Reshaping a nanobody against a plant ARM repeat protein

The target is an ARM repeat superfamily protein from flowering plants (Mesangiospermae), possibly just one domain of it. The site is a largely helical surface with adjoining loops, where nonpolar side chains mix with polar and charged ones. The binder is a nanobody of 118 residues, numbered sequentially along its chain rather than by an antibody scheme.

Target sequence: MTIQNLFASALAHPTSPDVRIAALGAAVNLVQCLSINSDQDKMQDLLPAMMRALTDCLNSGQEASAQEALELLVELAGSESRFLRRQIADVEGAMLQVAEAAQLEDGTRHLAVEFVITLAEARERAPGLMRRLLEI

Starting nanobody: EVQLVESGGGLVQPGGSLRLSCTASGMRSPNDDMGWYRQAPGNQRELAATITSGGSIKYADSVKGRFTISRDKNTVYLQMNSLKPEDTAVYYCHLRPSENRLLRFKYWGQGTQVTVSS

Modelled complex:
């Protein structure tokens, strides 16, 4: 059993949002501990499962849990933007869909906006740094 | 802002018919799935019918042959014939954008009540 399989099982817990959120927090912490690109690449399959934890809360009307998931994902975007880079259009599009949903509470929608802003800021620093290195 | 507005619910006798409609506004993509879920008191929300932008249709077994889903651009219809008391529920329009593979988020309407009773 791989670590990915254990996280995926808990992230998709069928009845408990608390288990899904705890698993999401643990998954974010794991990614934050993986500073080597090849290790983060091995964990790319976790991202769909991490997003599923949010999606299940949203689709079941569990907005308090959805906000907890969003807060964790905002932390991930700010600290580990390169983990998101291969799926960035899909992740940003997903959060924009949440931000545009009239059915959701303002707090939920604002967290989705915060994710997009946080990720955009993290990406701009990385491209700017690469551009500076190429100019030396 | 994406918003779905349902209409057409009401009270009808067993064996009767109703036609539900739902219009989506604020959508950014033409590639989406639309459809209807329903929720009876004390039950979980369940699928009744879906239709893709390409016209592929799926029905719940409990409504096959009695319900017909159709779509005109951003408006989806549900023709409900031969209604039974078991069809009593709040019917929710849903829209799932097909563009995003990571978020299977569904937009929902506020629901319209269908009551089948003598």
């Amino acid at each position: 059993m791989t670590i990915q399989n254990l996280f995926a099982s808990a992230l998709a817990h069928p009845t408990s949002p608390d288990v899904r959120i705890a698993a999401l927090g643990a998954a974010v912490n794991l990614v934050q501990c993986l500073s080597i690109n090849s290790d983060q690449d091995k964990m790319q399959d976790l991202l769909p499962a991490m997003m599923r934890a949010l999606t299940d809360c949203l689709n079941s009307g569990q907005e308090a849990s959805a906000q907890e998931a969003l807060e964790l994902l905002v932390e991930l975007a700010g600290s580990e933007s390169r983990f998101l880079r291969r799926q960035i259009a899909d992740v940003e599009g997903a959060m924009l869909q949440v931000a545009e949903a009239a059915q959701l509470e303002d707090g939920t929608r604002h967290l989705a906006v915060e994710f997009v802003i946080t990720l955009a800021e993290a990406r701009e620093r990385a491209p700017g740094l690469m551009r500076r290195l190429l100019e030396i | 802002e994406v918003q779905l507005v349902e209409s057409g619910g009401g009270l009808v006798q067993p064996g009767g018919s109703l036609r539900l409609s739902c219009t989506a506004s604020g959508m950014r993509s033409p590639n989406d799935d639309m459809g209807w879920y329903r929720q009876a008191p004390g039950n979980q929300r369940e699928l009744a019918a879906t239709i893709t932008s390409g016209g592929s249709i799926k029905y719940a077994d409990s409504v096959k042959g009695r319900f017909t889903i159709s779509r005109d651009k951003n408006t989806v219809y549900l023709q409900m014939n031969s209604l039974k008391p078991e069809d009593t529920a709040v019917y929710y329009c849903h829209l799932r954008p097909s563009e995003n593979r990571l978020l299977r988020f569904k937009y929902w309407g506020q629901g319209t009540q269908v009551t089948v009773s003598s």

The nanobody makes most of its contacts through CDR3, the stretch including N100 to Y107. Near the start of its chain, E1 and R28 form salt bridges with the target's R109 and E100 respectively, while V2 hydrogen bonds to the target's E100 and A102, backbone to backbone.

Nothing here has been assayed, so every structure and every effect on binding is a model's prediction. Each trial applies swaps to the incumbent, the best design so far, and is ranked against it. Swaps are always in the nanobody.

Trial 1 makes L102N and L103N in CDR3, and ranks far lower. In the incumbent, L102 rests against the target's P48, M51, Q87, D90 and V91, and L103 against the target's T55 and A94. The variant cannot be placed with confidence. Asparagine is close to leucine in size but polar, so it probably suits this rather greasy surface poorly.

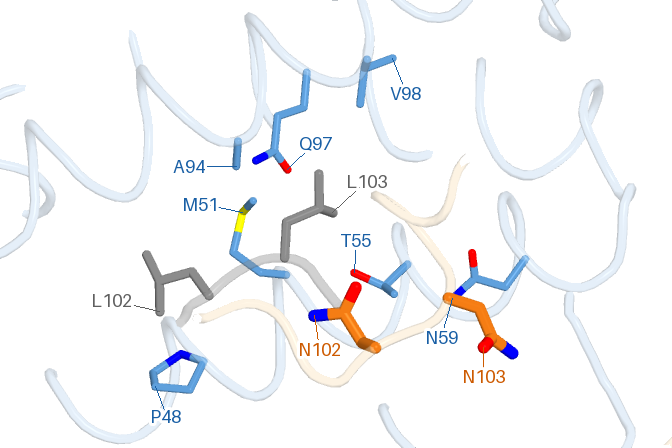
L102N and L103N laid onto the earlier pose near target M51, T55 and A94, with old side chains gray, new ones orange and target residues blue. Here and below, any dashes link polar atoms that lie close in one sampled model; the text goes by what most predictions agree on, which may be fewer bonds.

Trial 2 combines R101P and K106L. It ranks higher and becomes the incumbent. Where R101 only grazed the target's D90, proline settles against it, and may also stiffen the loop. L106 keeps the lysine's backbone hydrogen bonds to the target's N59 and Q103 and adds packing on N59. Nearby, framework residue W108 gains contact with the target's L58 and N59 but loses its backbone bond to Q103. Closer packing plausibly helps, though either swap could be responsible.

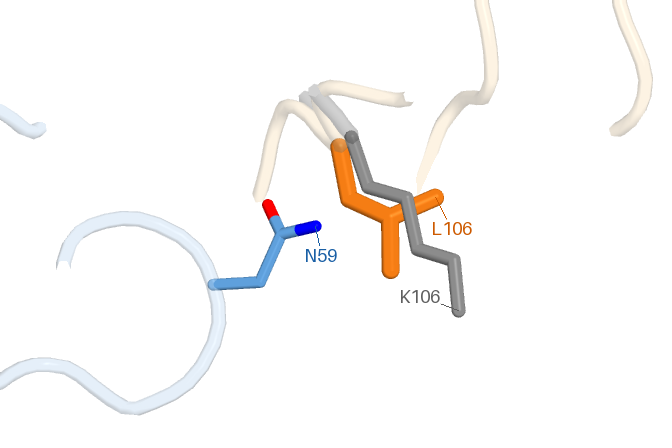
K106L beside the target's N59.

Trial 3 brings in L103Y, F105L and Y107N, which together rank lower. The incumbent's F105 lies across the target's L58, Q97, A101 and L104, while Y107 packs on the target's Q97 and A101 and hydrogen bonds to the Q97 backbone. The variant enlarges L103 and removes both of those rings, and has no reliable pose to show which change matters.

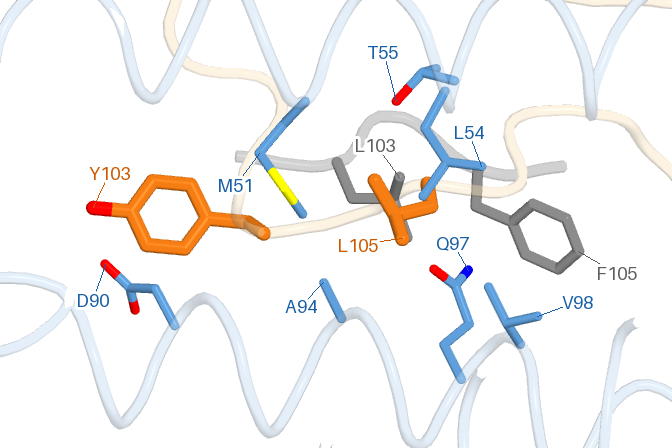
F105L and L103Y with target residues including T55, A94 and Q97.

In trial 4, L102S with Y107Q is predicted to be severely damaging. Serine is too small to cover the patch around the target's M51 and V91, and glutamine lacks the flat ring that Y107 sets against the target's A101. Either loss could explain why no convincing complex emerges.

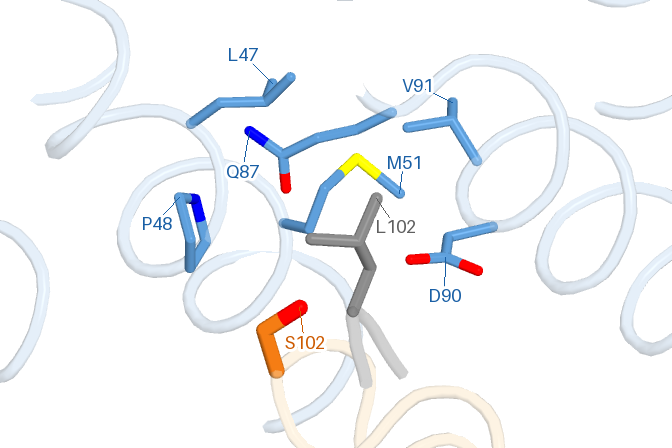
L102S among the target's P48, M51 and V91.

Trial 5 tries N100F, R104H and L106G, and ranks much lower. N100 normally hydrogen bonds to the backbone of the target's D90 and touches its A94, and a phenylalanine side chain cannot make that bond. R104 and L106 bond to the target's N59 through their backbones, which the replacements could do in principle, but glycine gives up packing and may loosen the loop. The binding geometry is left uncertain.

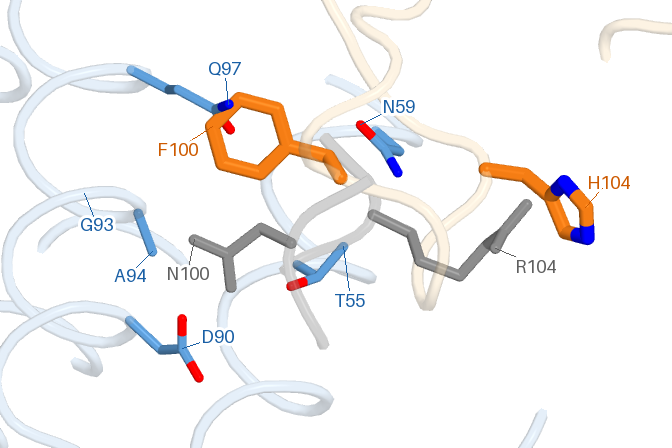
N100F and R104H laid onto the earlier pose near the target's N59, D90 and A94.

The swaps in trial 6 are R104T, F105Y and L106S, and the predicted damage is large. All three fall in the segment beside the target's L58 and N59. Tyrosine adds a hydroxyl where F105 meets mostly nonpolar neighbors, and serine gives up the leucine's packing surface. Extra polarity may be unwelcome here, but without a trustworthy pose that remains a guess.

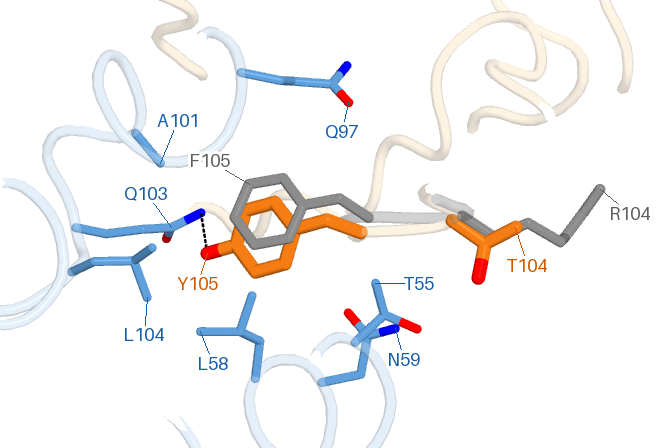
F105Y and R104T near the target's L58, N59 and L104.

Trial 7, with N100L, L102Y and Y107T, ranks well below the incumbent. It removes the amide that reaches the backbone of the target's D90, puts a bigger residue by the target's M51, and shortens the side chain lying on the target's Q97 and A101. The model finds no dependable placement, and the effects cannot be separated.

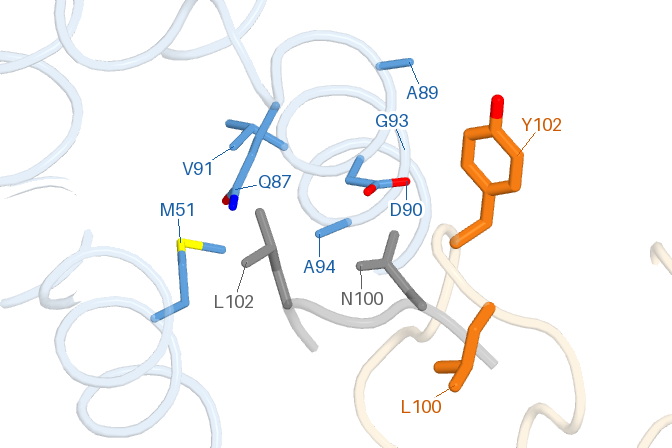
L102Y and N100L laid onto the earlier pose near the target's M51, D90 and A94.

Trial 8 introduces L102F, L106I and Y107I. The combination is predicted to be very damaging. All the new side chains are hydrophobic, yet the model cannot settle on a complex, which suggests that greasiness alone is insufficient. Isoleucine branches close to the backbone and may fit differently from leucine at the target's N59, and it cannot reproduce the tyrosine's hydrogen bond to the target's Q97.

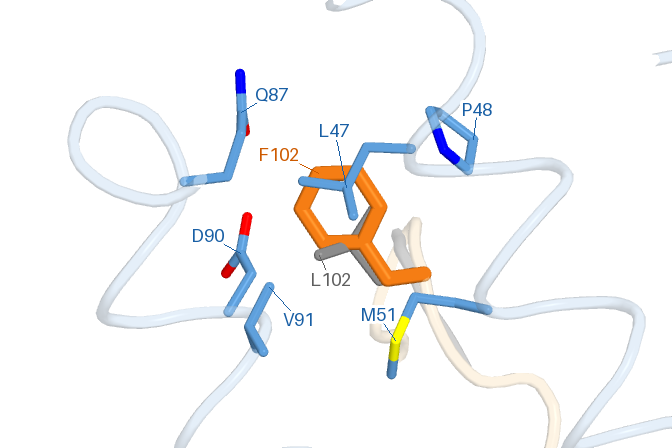
L102F with the target's P48, M51, Q87 and V91.

Trial 9 makes N100L alone, and it ranks far lower. Leucine has roughly the shape of asparagine but no amide to bond with the backbone of the target's D90. This single swap is enough to leave the pose unresolved. The likely reading is that the hydrogen bond helps anchor the loop, and that N100L could by itself account for trial 7.

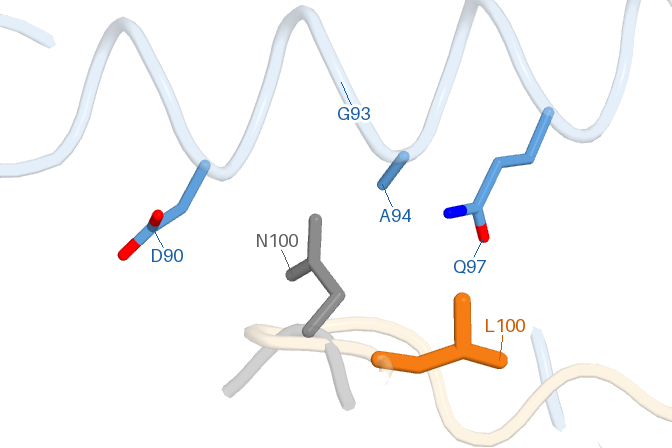
N100L beside the target's D90, G93 and A94.

Trial 10 pairs N100L with L106W and also ranks much lower. Tryptophan offers more surface than the leucine that packs on the target's N59, but the amide by the target's D90 is again missing and no credible pose appears. Since N100L is so damaging alone, this says little about tryptophan.

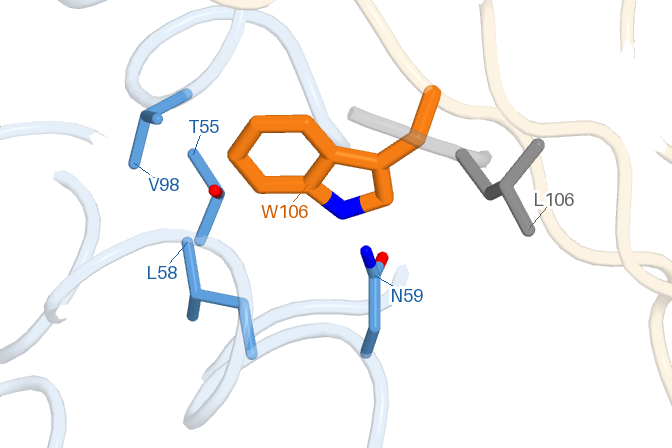
L106W near the target's T55, L58 and N59.

Trial 11 applies S98D, L102E and L103R, with a heavily damaging predicted effect. S98 only brushes the target's Q97, but the two leucines cover the surface around the target's M51, V91 and A94. Burying charges there would be costly, and the glutamate could also be repelled by the target's D90. These are inferences, as the variant's position is uncertain.

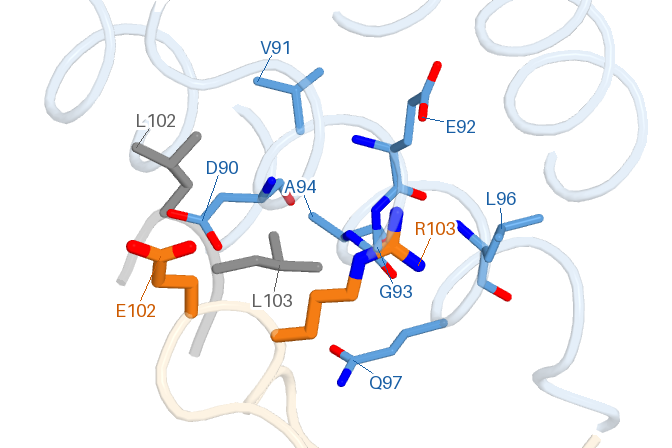
L102E and L103R laid onto the earlier pose near the target's D90, V91 and A94.

With N100W, F105S and Y107P, trial 12 falls far down the ranking. It replaces the small amide beside the target's D90 with a bulky ring system, strips most of the side chain that covers the target's L58, and trades the tyrosine at the target's Q97 for a backbone-constraining proline. Any of these might explain the lack of a well-defined complex.

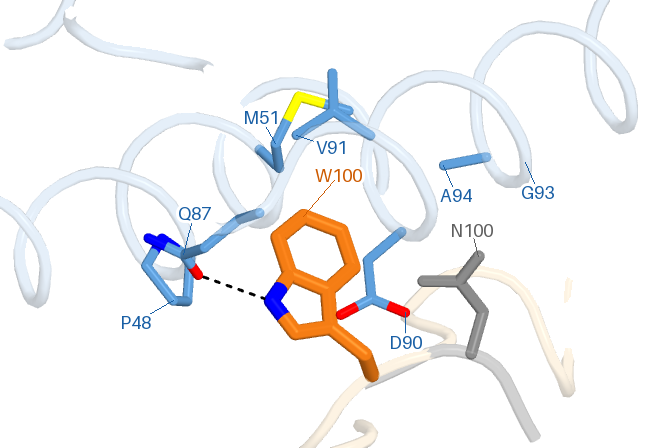
N100W with target residues including D90, G93 and A94.

Trial 13 makes P30S in CDR1, with P97I and F105L in CDR3. The set is predicted to be advantageous and becomes the incumbent. Position 30 has no lasting target contact before or after, and I97 gives up the proline's packing on the target's Q97. L105 still touches the target's L58 and Q97 but no longer its A101 and L104. Elsewhere, Y107 gains a hydrogen bond to the target's Q97, V2 loses its backbone bonds, and L102 leaves the target's Q87.

These mostly reduced contacts do not explain the gain, though removing the prolines may let the loops relax. F105L also appeared in trial 3, so its value may depend on its companions.

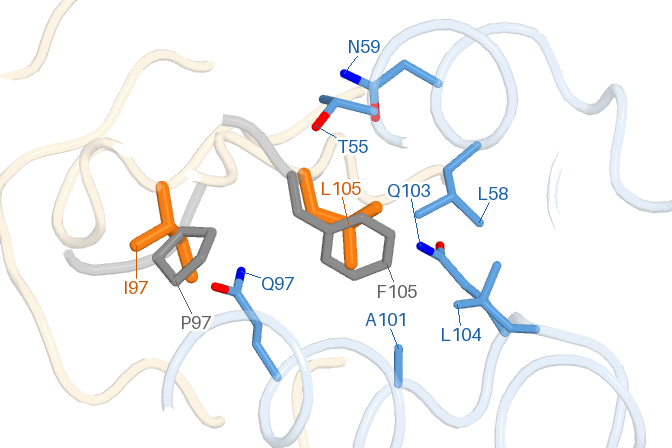
F105L and P97I with the target's L58, Q97, A101 and L104.

Trial 14 tests L102Q, L103R and L105S, and ranks far below the new incumbent. Those leucines form a nonpolar face against the target's M51, V91, A94 and L58. Making them all polar or charged probably removes the benefit of burying that face, and the model no longer docks the nanobody reliably.

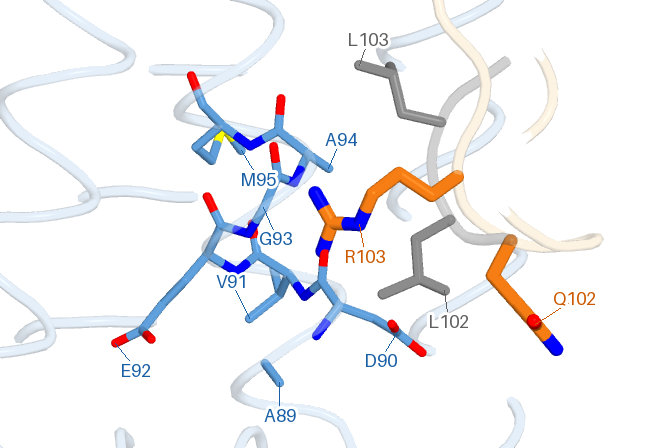
L102Q and L103R laid onto the earlier pose near the target's D90, V91 and A94.

Trial 15 makes D32Y and D33I in CDR1 and R96V in CDR3. It ranks higher, and all three are carried forward. None of these positions holds a steady target contact in either design. Elsewhere, E1 packs on the target's R109 and recovers the salt bridge it had at the start, and V2 regains its backbone bond to the target's E100. Replacing these charges with more hydrophobic residues may support the loops from within, an indirect effect that cannot be assigned to one swap.

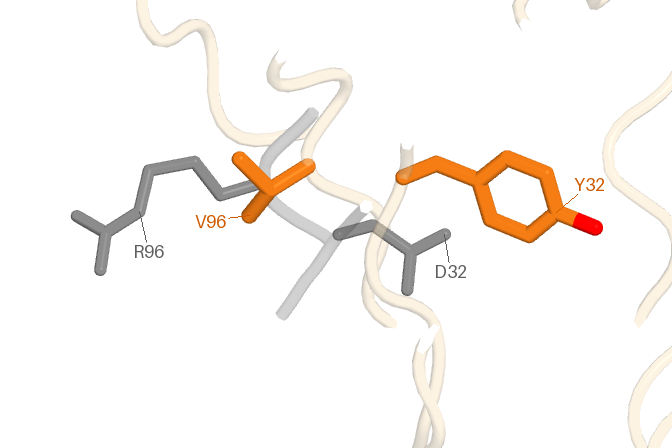
R96V and D32Y, with no target residue close enough to be drawn.

In trial 16, S98L alone is predicted to be advantageous, giving a new incumbent. Neither the serine nor the leucine stays in contact with the target, but the interface shifts. L103 and L105 gain backbone hydrogen bonds to the target's Q97, and the salt bridge from R28 to the target's E100, seen in the starting design, forms again. L103 leaves the target's T55, and Y107 loses a hydrogen bond to Q97. The leucine may favor a loop shape that presents its backbone better.

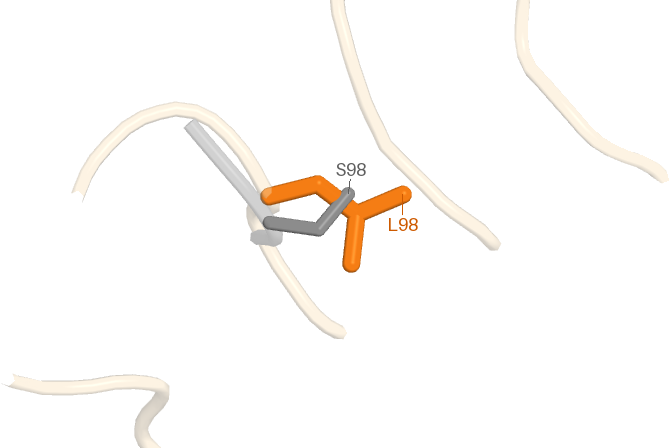
S98L, with no target residue near enough to be drawn.

Trial 17 combines P101V, L102Y and L105I, and ranks lower. Valine only skims the target's D90, where proline packed, and N100 also loses its packing there. Y102 keeps the leucine's contacts, extends to the target's L47 and Q87, and hydrogen bonds to Q87 and, through backbone, to T55. I105 keeps the backbone bond to the target's Q97 but trades L58 for V98, while L103 picks up the target's L54. The wider contacts do not pay off, perhaps because the fit loosens at the target's D90 and L58.

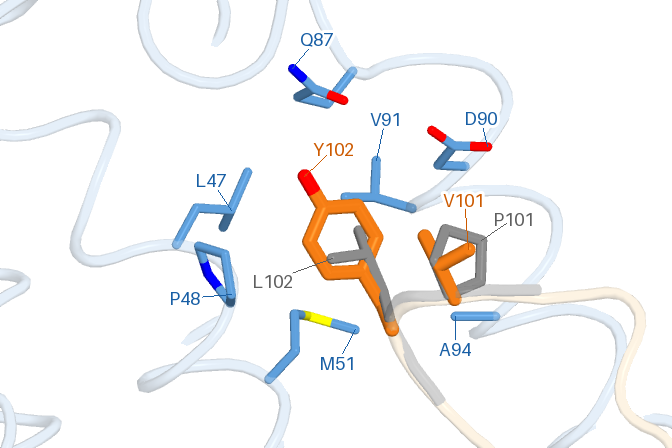
L102Y and P101V among the target's M51, Q87, D90 and V91.

The best design is the one from trial 16, carrying P30S, D32Y, D33I, R96V, P97I, S98L, R101P, F105L and K106L. It ranks far higher than the starting nanobody, and its interface is predicted with confidence.

Final nanobody: EVQLVESGGGLVQPGGSLRLSCTASGMRSSNYIMGWYRQAPGNQRELAATITSGGSIKYADSVKGRFTISRDKNTVYLQMNSLKPEDTAVYYCHLVILENPLLRLLYWGQGTQVTVSS

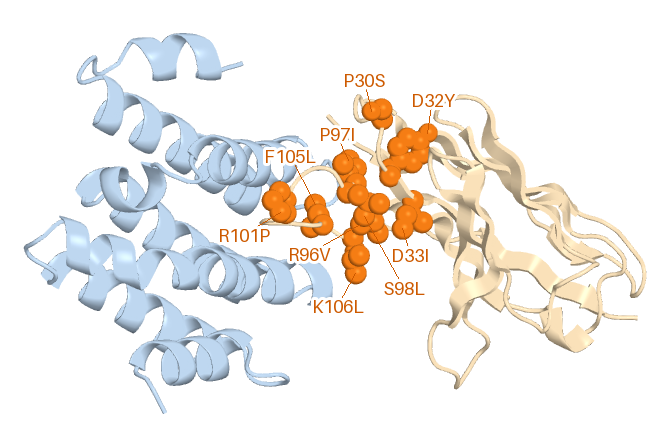
The whole final complex, with the target pale blue, the nanobody pale orange and side chains that differ from the start as orange spheres.

The predictions favor a CDR3 that combines a small polar anchor with a run of leucines. The clearest preference is for asparagine at 100, bonded to the backbone of the target's D90, with proline at 101 packed alongside. Leucine suits 102 against the target's P48, M51 and V91, 103 against its A94, Q97 and V98, 105 against its L58, and 106 against its N59. The backbone of 103 to 106 should stay available to bond with the target's Q97, N59 and Q103, and Y107 is best kept on the target's A101. At the edge, the favored design retains E1 and R28 opposite the target's R109 and E100, with backbone bonds from V2 and W108.

Away from the interface, the predictions favor leucine at 98 and, as a group, uncharged and more hydrophobic residues at 32, 33 and 96. They disfavor hydrophobic replacements for N100, polar or charged residues at 102 and 103, and the loss of Y107. Among these warnings, only the one for position 100 rests on a swap tested alone.